# Antibody Fv substitutions against SecC

The target is the zinc chelation protein SecC from Paenibacillus.

Target sequence: MNLRKIGRNEPCPCGSGKKYKHCCLLTGEAPQLQAAAPNTGSPSNIRPSADQGPSLNAETVQTLIEVLDWPQEIYQSVAEQLAGQMAGAFDWQRITEAVALWHAYASHERPQIRKVDVMLAAVEYAIGSMHGVAEVTQSALSAKYNVSSGSIAQRAQKITEFAEQMKNGK

Starting Fv, numbered sequentially along each chain: VH: QVQLVQSGAEVKKPGASVKVSCKGSGYTFGNWLMHWVRQAPGQRLEWIGEINPKSGTTRYNQKFKGRVTLTVDISASTAYMELSSLRSEDTAVYYCARDHIFPPALDIWGQGTLVTVSS VL: DVVMTQSPLSLPVTPGEPASISCRSSQSLLHDFGLSLLNWYLQKPGQSPQLLIYGASSRASGVPDRFSGSGSGTDFTLKISRVEAEDVGVYYCMQERHDPNTFGQGTKVEIK

The predicted pose of the binder on its target:
């Protein structure tokens, strides 16, 4: 099923009556899109619950990337490539965290993107390091993205320092 | 294996100071924030403050205003909490805990240090 | 300070059955980047707290998938799909969105 992009100012598909940006986008939950017809007849439809949101997957992460405000189109492209490159090595919660961190960093610091692969490696390294993922090393990511370990370390340091500063500027 | 190992129990009189140490191993000490949290008998956990080991930048719960000092020795992979002008209500188990930088989470905790303040 | 209110404060459970713990904050814990900065900890008898859930819904490394967290903003829930004997202890929610960081009162889970 191909879900259309939900505009930030469109009514939220959850049925709350609020704009998407003031409802499901703010909560960080993927929107629960309903089919256009009222009684579609699928017996195992996902049931929204006040206690539990839907499972994270590739579609929910792509929807998040598409509804976020990106200062430059290249930053959104980095987020999409990041999600793709991290798939298979990280669960979707970690990938969501990486996209959120990248969005906050890019929006605030407005970095120049000279080599996309350096930035991909740096964000992946920062997230892996923050979670103590042993397989995520500078040398492993240097090989994965074909970039120098020094470039990864330098960029990841800046991203990590930003995250620390943002924590107390909440 | 990531560990935080704290110094042993302390018995102090009111008005004294105590300095608790917390040694980290199995990870890059400077890449994680260090928090201090205490728990008085039968009470909830209470946040004391945090320190960034690389920069030395600290953030303190204002409840402890002027009585707490957090420091680190990066070369020893050790954090310290000093609490001065002790009172009987400072009797508690004091924990160190390292923090994710993003999203914030205290993922590894020390074993705790009992500090008893009594006359 | 942000007040964190847990319910119930005491939760007797039967092994093999589900359990649910509520945590409510006096202010929204949602950050601009779309994550709620709410964590869950378990303090087993005689032990230090251990992280279960961070960011409202992410399981920490090594935490069994019978534990799940949900909620956003001000209302959060920790669920245990099938309680085991080793799950007894005091559960705390904690917020890191607002200064100072604050904990809930705790929910004591014990086998009845």
């Amino acid at each position: 099923m191909n879900l259309r992009k939900i505009g930030r100012n469109e009514p939220c598909p959850c049925g709350s009556g609020k704009k998407y940006k003031h409802c499901c986008l703010l909560t960080g939950e993927a929107p629960q899109l309903q089919a256009a017809a009222p009684n579609t007849g699928s017996p195992s439809n996902i049931r929204p619950s006040a206690d539990q949101g839907p499972s994270l997957n590739a579609e929910t992460v792509q929807t998040l990337i598409e509804v976020l405000d990106w200062p430059q189109e290249i930053y959104q492209s980095v987020a999409e490539q990041l999600a793709g490159q991290m798939a298979g090595a990280f669960d979707w919660q970690r990938i969501t965290e990486a996209v959120a961190l990248w969005h906050a960093y890019a929006s605030h610091e407005r970095p120049q993107i000279r080599k996309v692969d350096v930035m991909l490696a740096a964000v992946e390294y920062a997230i892996g390091s923050m979670h103590g993922v042993a397989e995520v090393t500078q040398s492993a990511l240097s090989a994965k993205y074909n970039v120098s370990s020094g470039s990864i370390a330098q960029r990841a340091q800046k991203i990590t320092e930003f995250a620390e500063q943002m924590k107390n500027g909440k | 294996q990531v560990q935080l190992v704290q110094s042993g129990a302390e018995v102090k009189k009111p008005g004294a100071s105590v300095k608790v140490s917390c040694k980290g191993s199995g990870y890059t000490f400077g890449n994680w924030l260090m928090h201090w949290v205490r728990q008085a008998p039968g009470q909830r956990l209470e946040w004391i403050g945090e320190i960034n080991p690389k920069s030395g930048t600290t953030r303190y719960n204002q409840k402890f205003k002027g009585r707490v000092t957090l420091t680190v020795d990066i070369s020893a992979s050790t954090a310290y909490m000093e609490l001065s002008s002790l009172r009987s209500e400072d009797t508690a188990v004091y924990y160190c805990a390292r923090d994710h930088i993003f999203p914030p989470a205290l993922d590894i905790w020390g074993q705790g240090t009992l500090v008893t303040v009594s006359s | 300070d942000v007040v964190m209110t847990q319910s119930p404060l005491s939760l007797p459970v039967t092994p093999g059955e589900p359990a649910s713990i509520s945590c409510r904050s006096s202010q929204s814990l949602l950050h601009d980047f779309g994550l709620s900065l709410l964590n869950w900890y378990l303090q087993k008898p005689g032990q230090s707290p251990q992280l279960l859930i961070y960011g409202a819904s992410s399981r920490a490394s090594g935490v069994p998938d019978r534990f799940s967290g949900s909620g956003s903003g001000t209302d959060f829930t920790l669920k245990i799909s099938r309680v085991e004997a080793e799950d007894v202890g005091v559960y705390y929610c904690m917020q890191e969105r607002h200064d100072p960081n604050t904990f809930g009162q705790g929910t004591k889970v014990e086998i009845k």

Every binding outcome is a prediction drawn from a modelled structure, not a measurement.

## VH R59S

VH Arg59, in CDR-H2, lies against target Asn168 and hydrogen-bonds to it. With serine, computed binding goes down, and the starting design remains the incumbent. The mutant has no reliable pose, but serine is probably too short to reach Asn168.

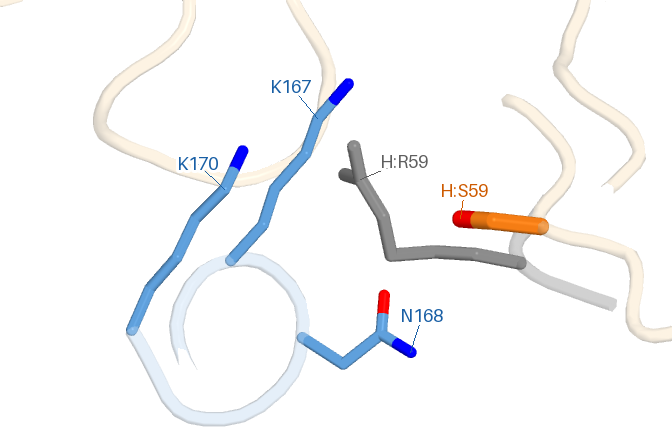
VH R59S near target Lys167, Asn168 and Lys170, with the old side chain gray, the new orange and target residues blue. In every panel, a dashed line is a polar contact in that particular model; some don't hold up in repeat predictions, and the text doesn't count them.

## VH L33Q and VL L35R

VH Leu33 rests on target Lys167, while VL Leu35 has no lasting target contact. The mutant scores below the incumbent. Its placement is uncertain; either substitution could be responsible, as both make a hydrophobic position polar.

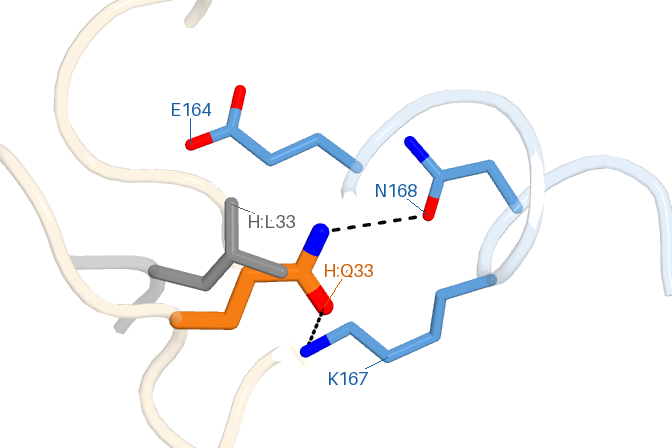
VH L33Q with target Glu164, Lys167 and Asn168.

## VH L33I/P103G and VL Y54F

VH Leu33 and Pro103 touch target Lys167 and Glu97 respectively, and VL Tyr54 hydrogen-bonds to target Arg94 and Glu97. The predicted loss is large. No dependable pose emerges, but phenylalanine lacks the hydrogen-bonding hydroxyl, and glycine may loosen CDR-H3.

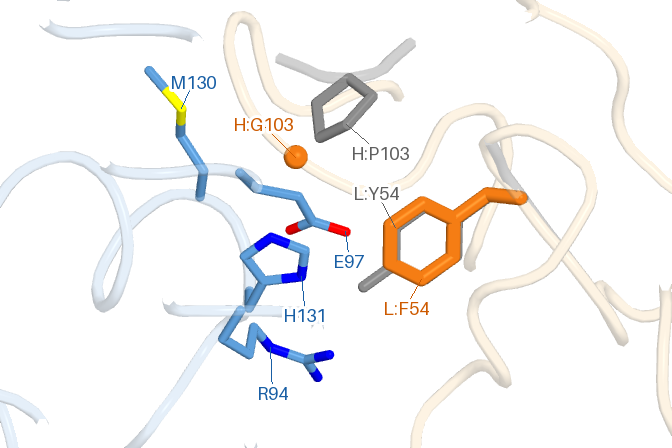
VL Y54F and VH P103G overlaid on the incumbent's pose, with target Arg94, Glu97, Met130 and His131.

## VH N52Y and VL R59D

VH Asn52 hydrogen-bonds to target Glu164; VL Arg59 has no consistent partner. Predicted affinity decreases. With the binding geometry unresolved, neither substitution can be singled out.

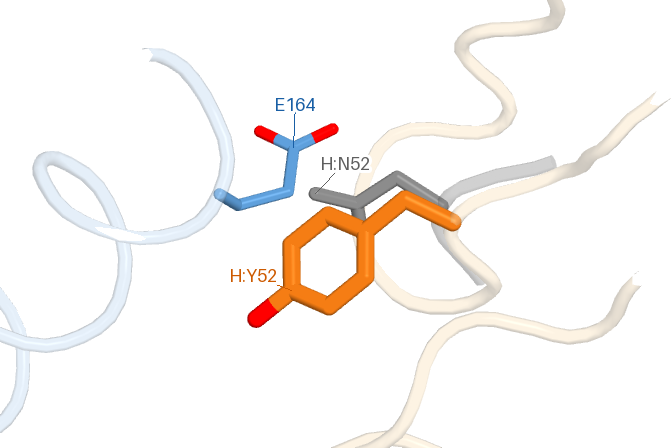
VH N52Y beside target Glu164.

## VH P104E and VL L30V

VH Pro104 sits against target Lys167, whereas VL Leu30 makes no stable contact. The pair is predicted to be deleterious. The complex is not modelled reliably, but a carboxylate might be costly here, where two acidic binder residues already pair with that lysine.

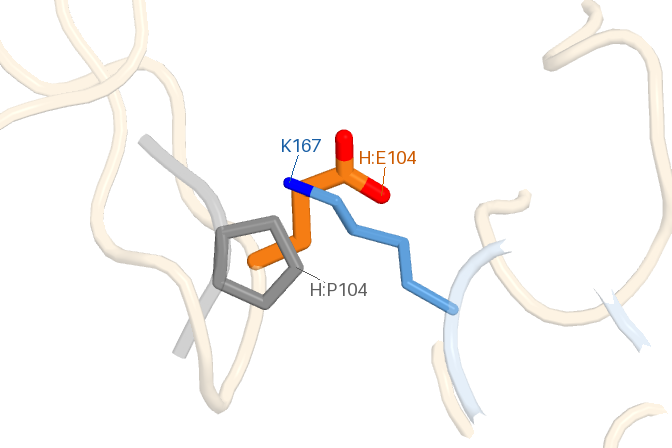
VH P104E beside target Lys167.

## VL H31W

VL His31, in CDR-L1, leans on target Met166. Tryptophan brings a predicted loss. The mutant lacks a settled pose, though the larger ring may simply not fit.

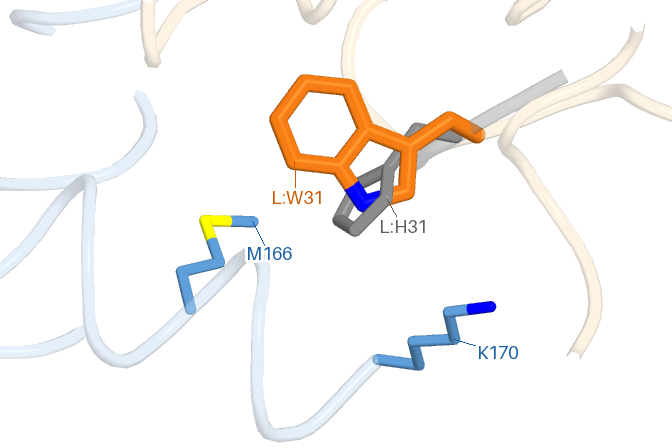
VL H31W with target Met166 and Lys170.

## VH W32F

VH Trp32, in CDR-H1, lies against target Met130. Computed binding goes up with phenylalanine, and this mutant becomes the incumbent. Phe32 keeps the methionine contact as the pose shifts: VL Arg59 gains a backbone hydrogen bond to target Gln93, and VH Leu33 leaves target Lys167. The smaller ring may let the Fv seat better.

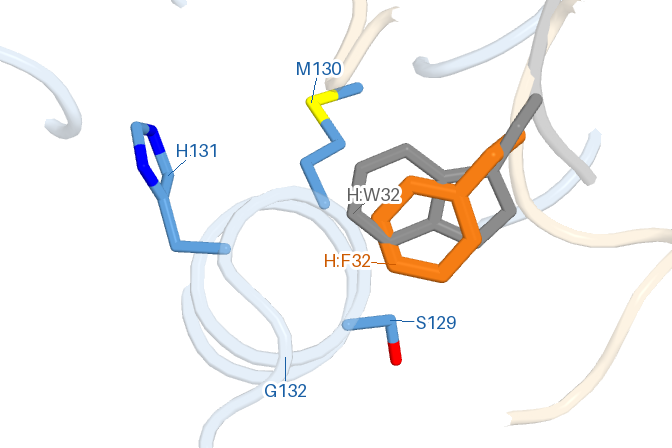
VH W32F with target Ser129, Met130, His131 and Gly132.

## VH L33H

VH Leu33 now touches target Glu164. Histidine scores above the incumbent and is carried forward. In a shifted pose, it contacts both Glu164 and target Lys167 and hydrogen-bonds to the lysine, which loses its salt bridge to VL Glu96. A polar ring plausibly suits this charged helix face better than leucine.

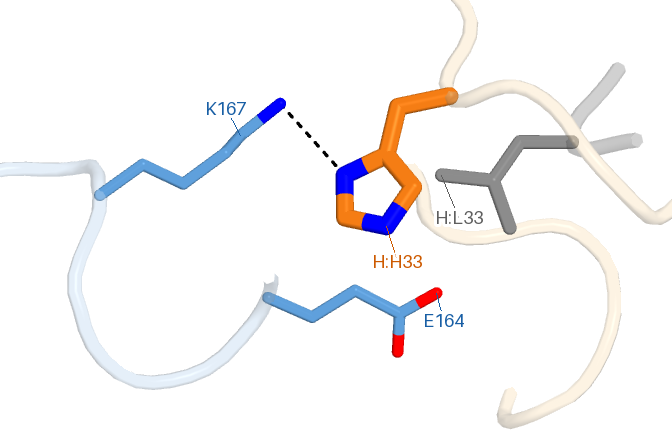
VH L33H with target Glu164 and Lys167.

## VH H33Y/I101L and VL E96Q

VH His33 engages target Glu164 and Lys167, VH Ile101 covers target Met130, Ala163 and Glu164, and VL Glu96 has no regular partner. The combination is predicted to be neutral, so the incumbent stays.

The pose moves. VH Tyr33 keeps the packing without the hydrogen bond, VH Leu101 adds target Lys167, and VL Gln96 grazes that lysine. VH Phe32 reaches target His131, but hydrogen bonds to target Glu164, Met166 and Asn168 disappear. Gains and losses may cancel.

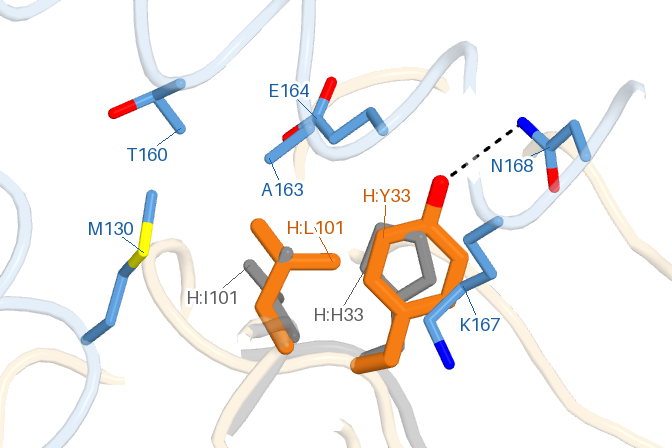
VH H33Y/I101L with target Met130, Ala163, Glu164 and Lys167.

## VH F102K

VH Phe102, in CDR-H3, nestles against target Ala100, Leu101 and Met166, with a backbone hydrogen bond to target His131. Predicted affinity decreases sharply. No trustworthy pose results; lysine probably places a charge in a hydrophobic patch while removing the ring that fills it.

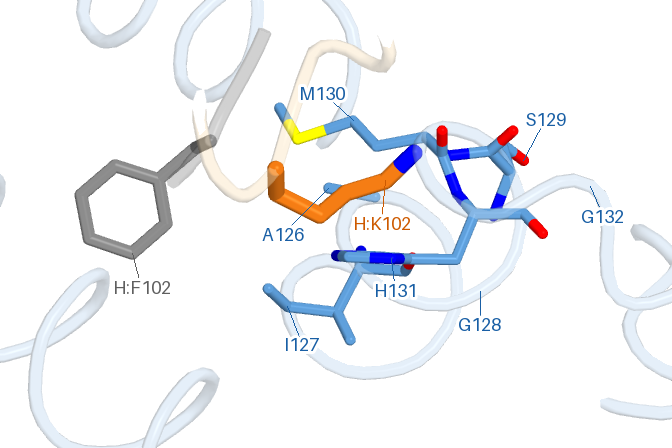
VH F102K overlaid on the incumbent's pose, with target Ala126 through Gly132.

## VH G30T/I101L

VH Gly30 makes no persistent contact, and VH Ile101 touches target Met130, Ala163 and Glu164. The pair gives a predicted gain and becomes the incumbent. Thr30 still has no partner, and Leu101 keeps Met130 and Glu164. VL Glu96, His98 and Asn101 gain hydrogen bonds to target Asn168, which may help, but the substituted residues' own contacts do not explain the result.

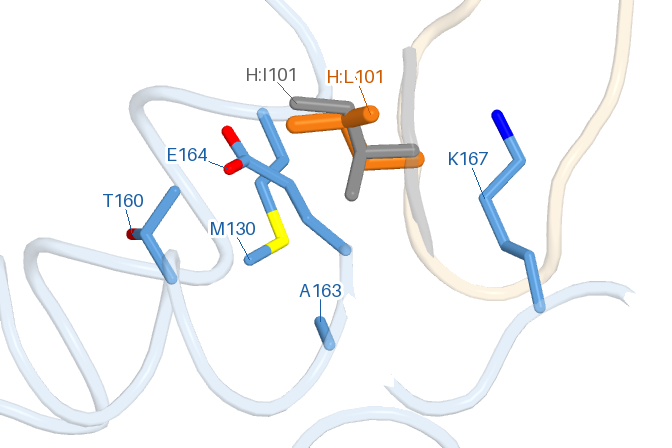
VH I101L with target Met130, Thr160, Ala163, Glu164 and Lys167.

## VH H33Y/N52Y/L101I

VH His33 and Asn52 both hydrogen-bond to target Glu164, while VH Leu101 lies against it and target Met130. Predicted affinity increases, and the mutant takes over as incumbent.

In the shifted pose, VH Tyr33 rests on target Lys167 and hydrogen-bonds to target Asn168. VH Tyr52 both packs against and hydrogen-bonds to Glu164, and VH Ile101 regains target Ala163. VH Lys54 forms a salt bridge with Glu164, and VH His100 hydrogen-bonds to target His131, although VH Glu50 and Arg59 lose their bonds to Lys167 and Asn168 respectively. The tyrosines may work together along the helix, since each appears separately in an earlier mutant without a gain, but no substitution is isolated.

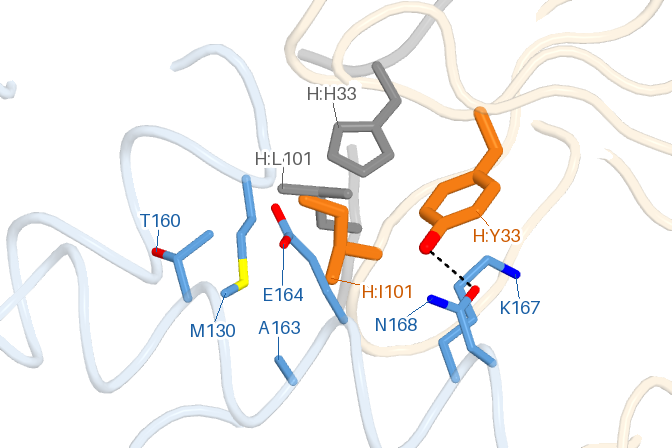
VH H33Y/L101I with target Met130, Ala163, Glu164, Lys167 and Asn168.

## VH D99E/I101A and VL N101M

VH Asp99 forms a salt bridge with target Lys167, VH Ile101 covers target Met130, Ala163 and Glu164, and VL Asn101 hydrogen-bonds to target Lys170. Computed binding goes down steeply. The pose is uncertain, but alanine likely leaves a cavity, glutamate may misplace the charge, and methionine lacks the amide.

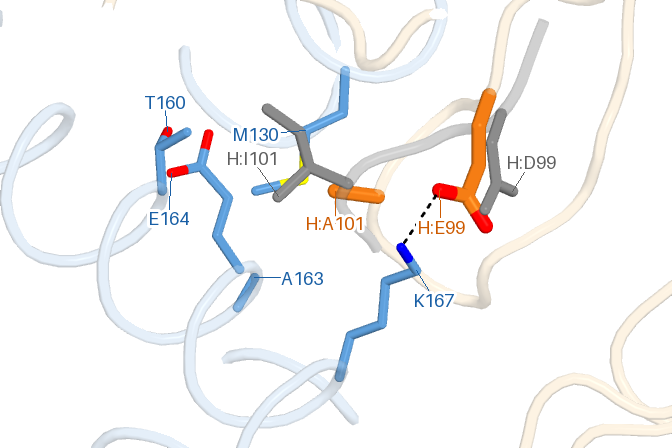
VH D99E/I101A with target Met130, Ala163, Glu164 and Lys167.

## VH Y33D/H35E/P103H

VH Tyr33 engages target Lys167 and Asn168, VH His35 only brushes that lysine, and VH Pro103 meets target Glu97. The mutant scores far below the incumbent and cannot be placed reliably. Lost ring packing, repulsion from target Glu164 and a reshaped CDR-H3 could all contribute.

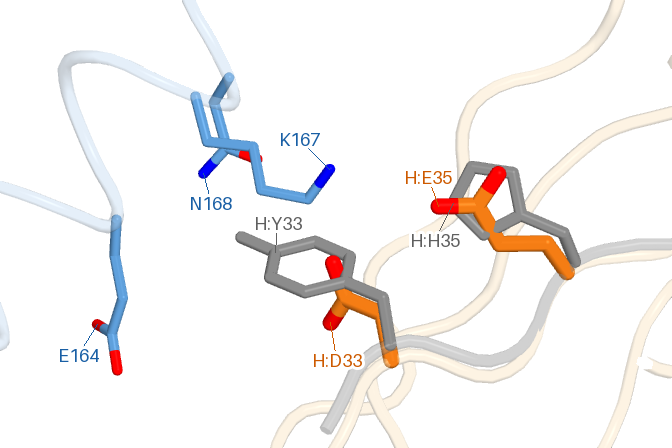
VH Y33D/H35E overlaid on the incumbent's pose, with target Glu164, Lys167 and Asn168.

## VH P104Y

VH Pro104 now only skims target Lys167. With tyrosine, computed binding is essentially unchanged, and the incumbent stays. Tyr104 contacts the lysine more fully, and VH Phe102 and Pro103 add packing against target Ile127 and His131 respectively. Lost hydrogen bonds from VH His100 and Phe102 to His131 may offset this.

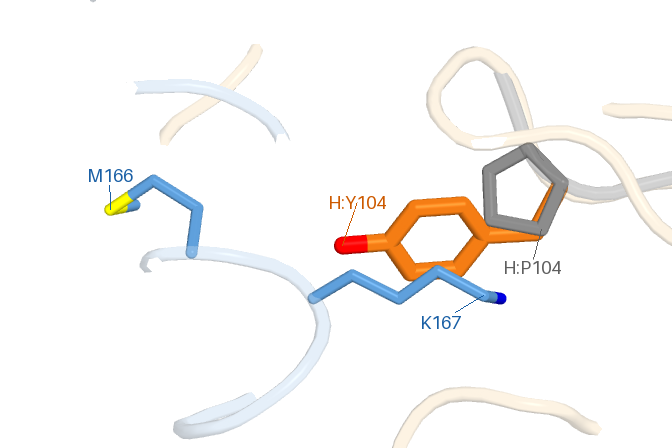
VH P104Y with target Met166 and Lys167.

## What SecC wants from a binder

The best design carries VH G30T/W32F/L33Y/N52Y. Its predicted binding is far above the start's, and its interface is modelled with confidence.

Final sequence: VH: QVQLVQSGAEVKKPGASVKVSCKGSGYTFTNFYMHWVRQAPGQRLEWIGEIYPKSGTTRYNQKFKGRVTLTVDISASTAYMELSSLRSEDTAVYYCARDHIFPPALDIWGQGTLVTVSS VL: DVVMTQSPLSLPVTPGEPASISCRSSQSLLHDFGLSLLNWYLQKPGQSPQLLIYGASSRASGVPDRFSGSGSGTDFTLKISRVEAEDVGVYYCMQERHDPNTFGQGTKVEIK

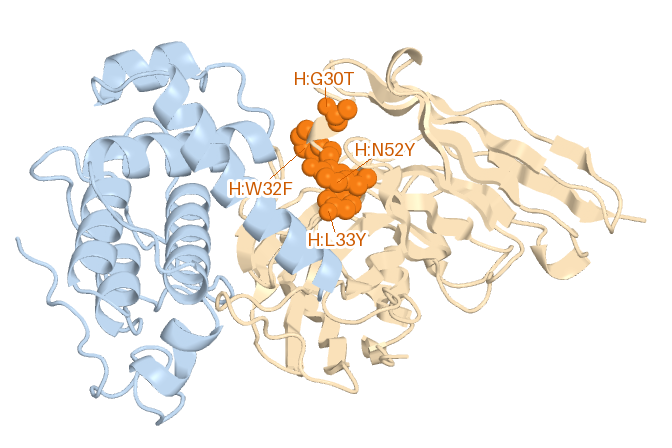
The final complex, with the target pale blue, the binder pale orange and side chains differing from the start as orange spheres.

The predictions favor a hydrophobic center: phenylalanine at VH 32 and isoleucine or leucine at VH 101 against target Met130, with VH Phe102 on target Leu101. Along the target helix bearing Glu164, Lys167 and Asn168, they favor hydrogen-bonding rings, best as paired tyrosines at VH 33 and 52.

The best model also pairs VH Lys54 with target Glu164, VH Asp99 and VL Glu96 with target Lys167, and VH Pro103 and VL Tyr54 with target Glu97, though none of these is tested alone.

The predictions disfavor lysine at VH 102, tryptophan at VL 31 and serine at VH 59. Combined mutants also caution against shrinking VH 101, replacing VH Pro103, or adding acidic residues around target Lys167. Extra packing that displaces hydrogen bonds appears to bring no predicted gain.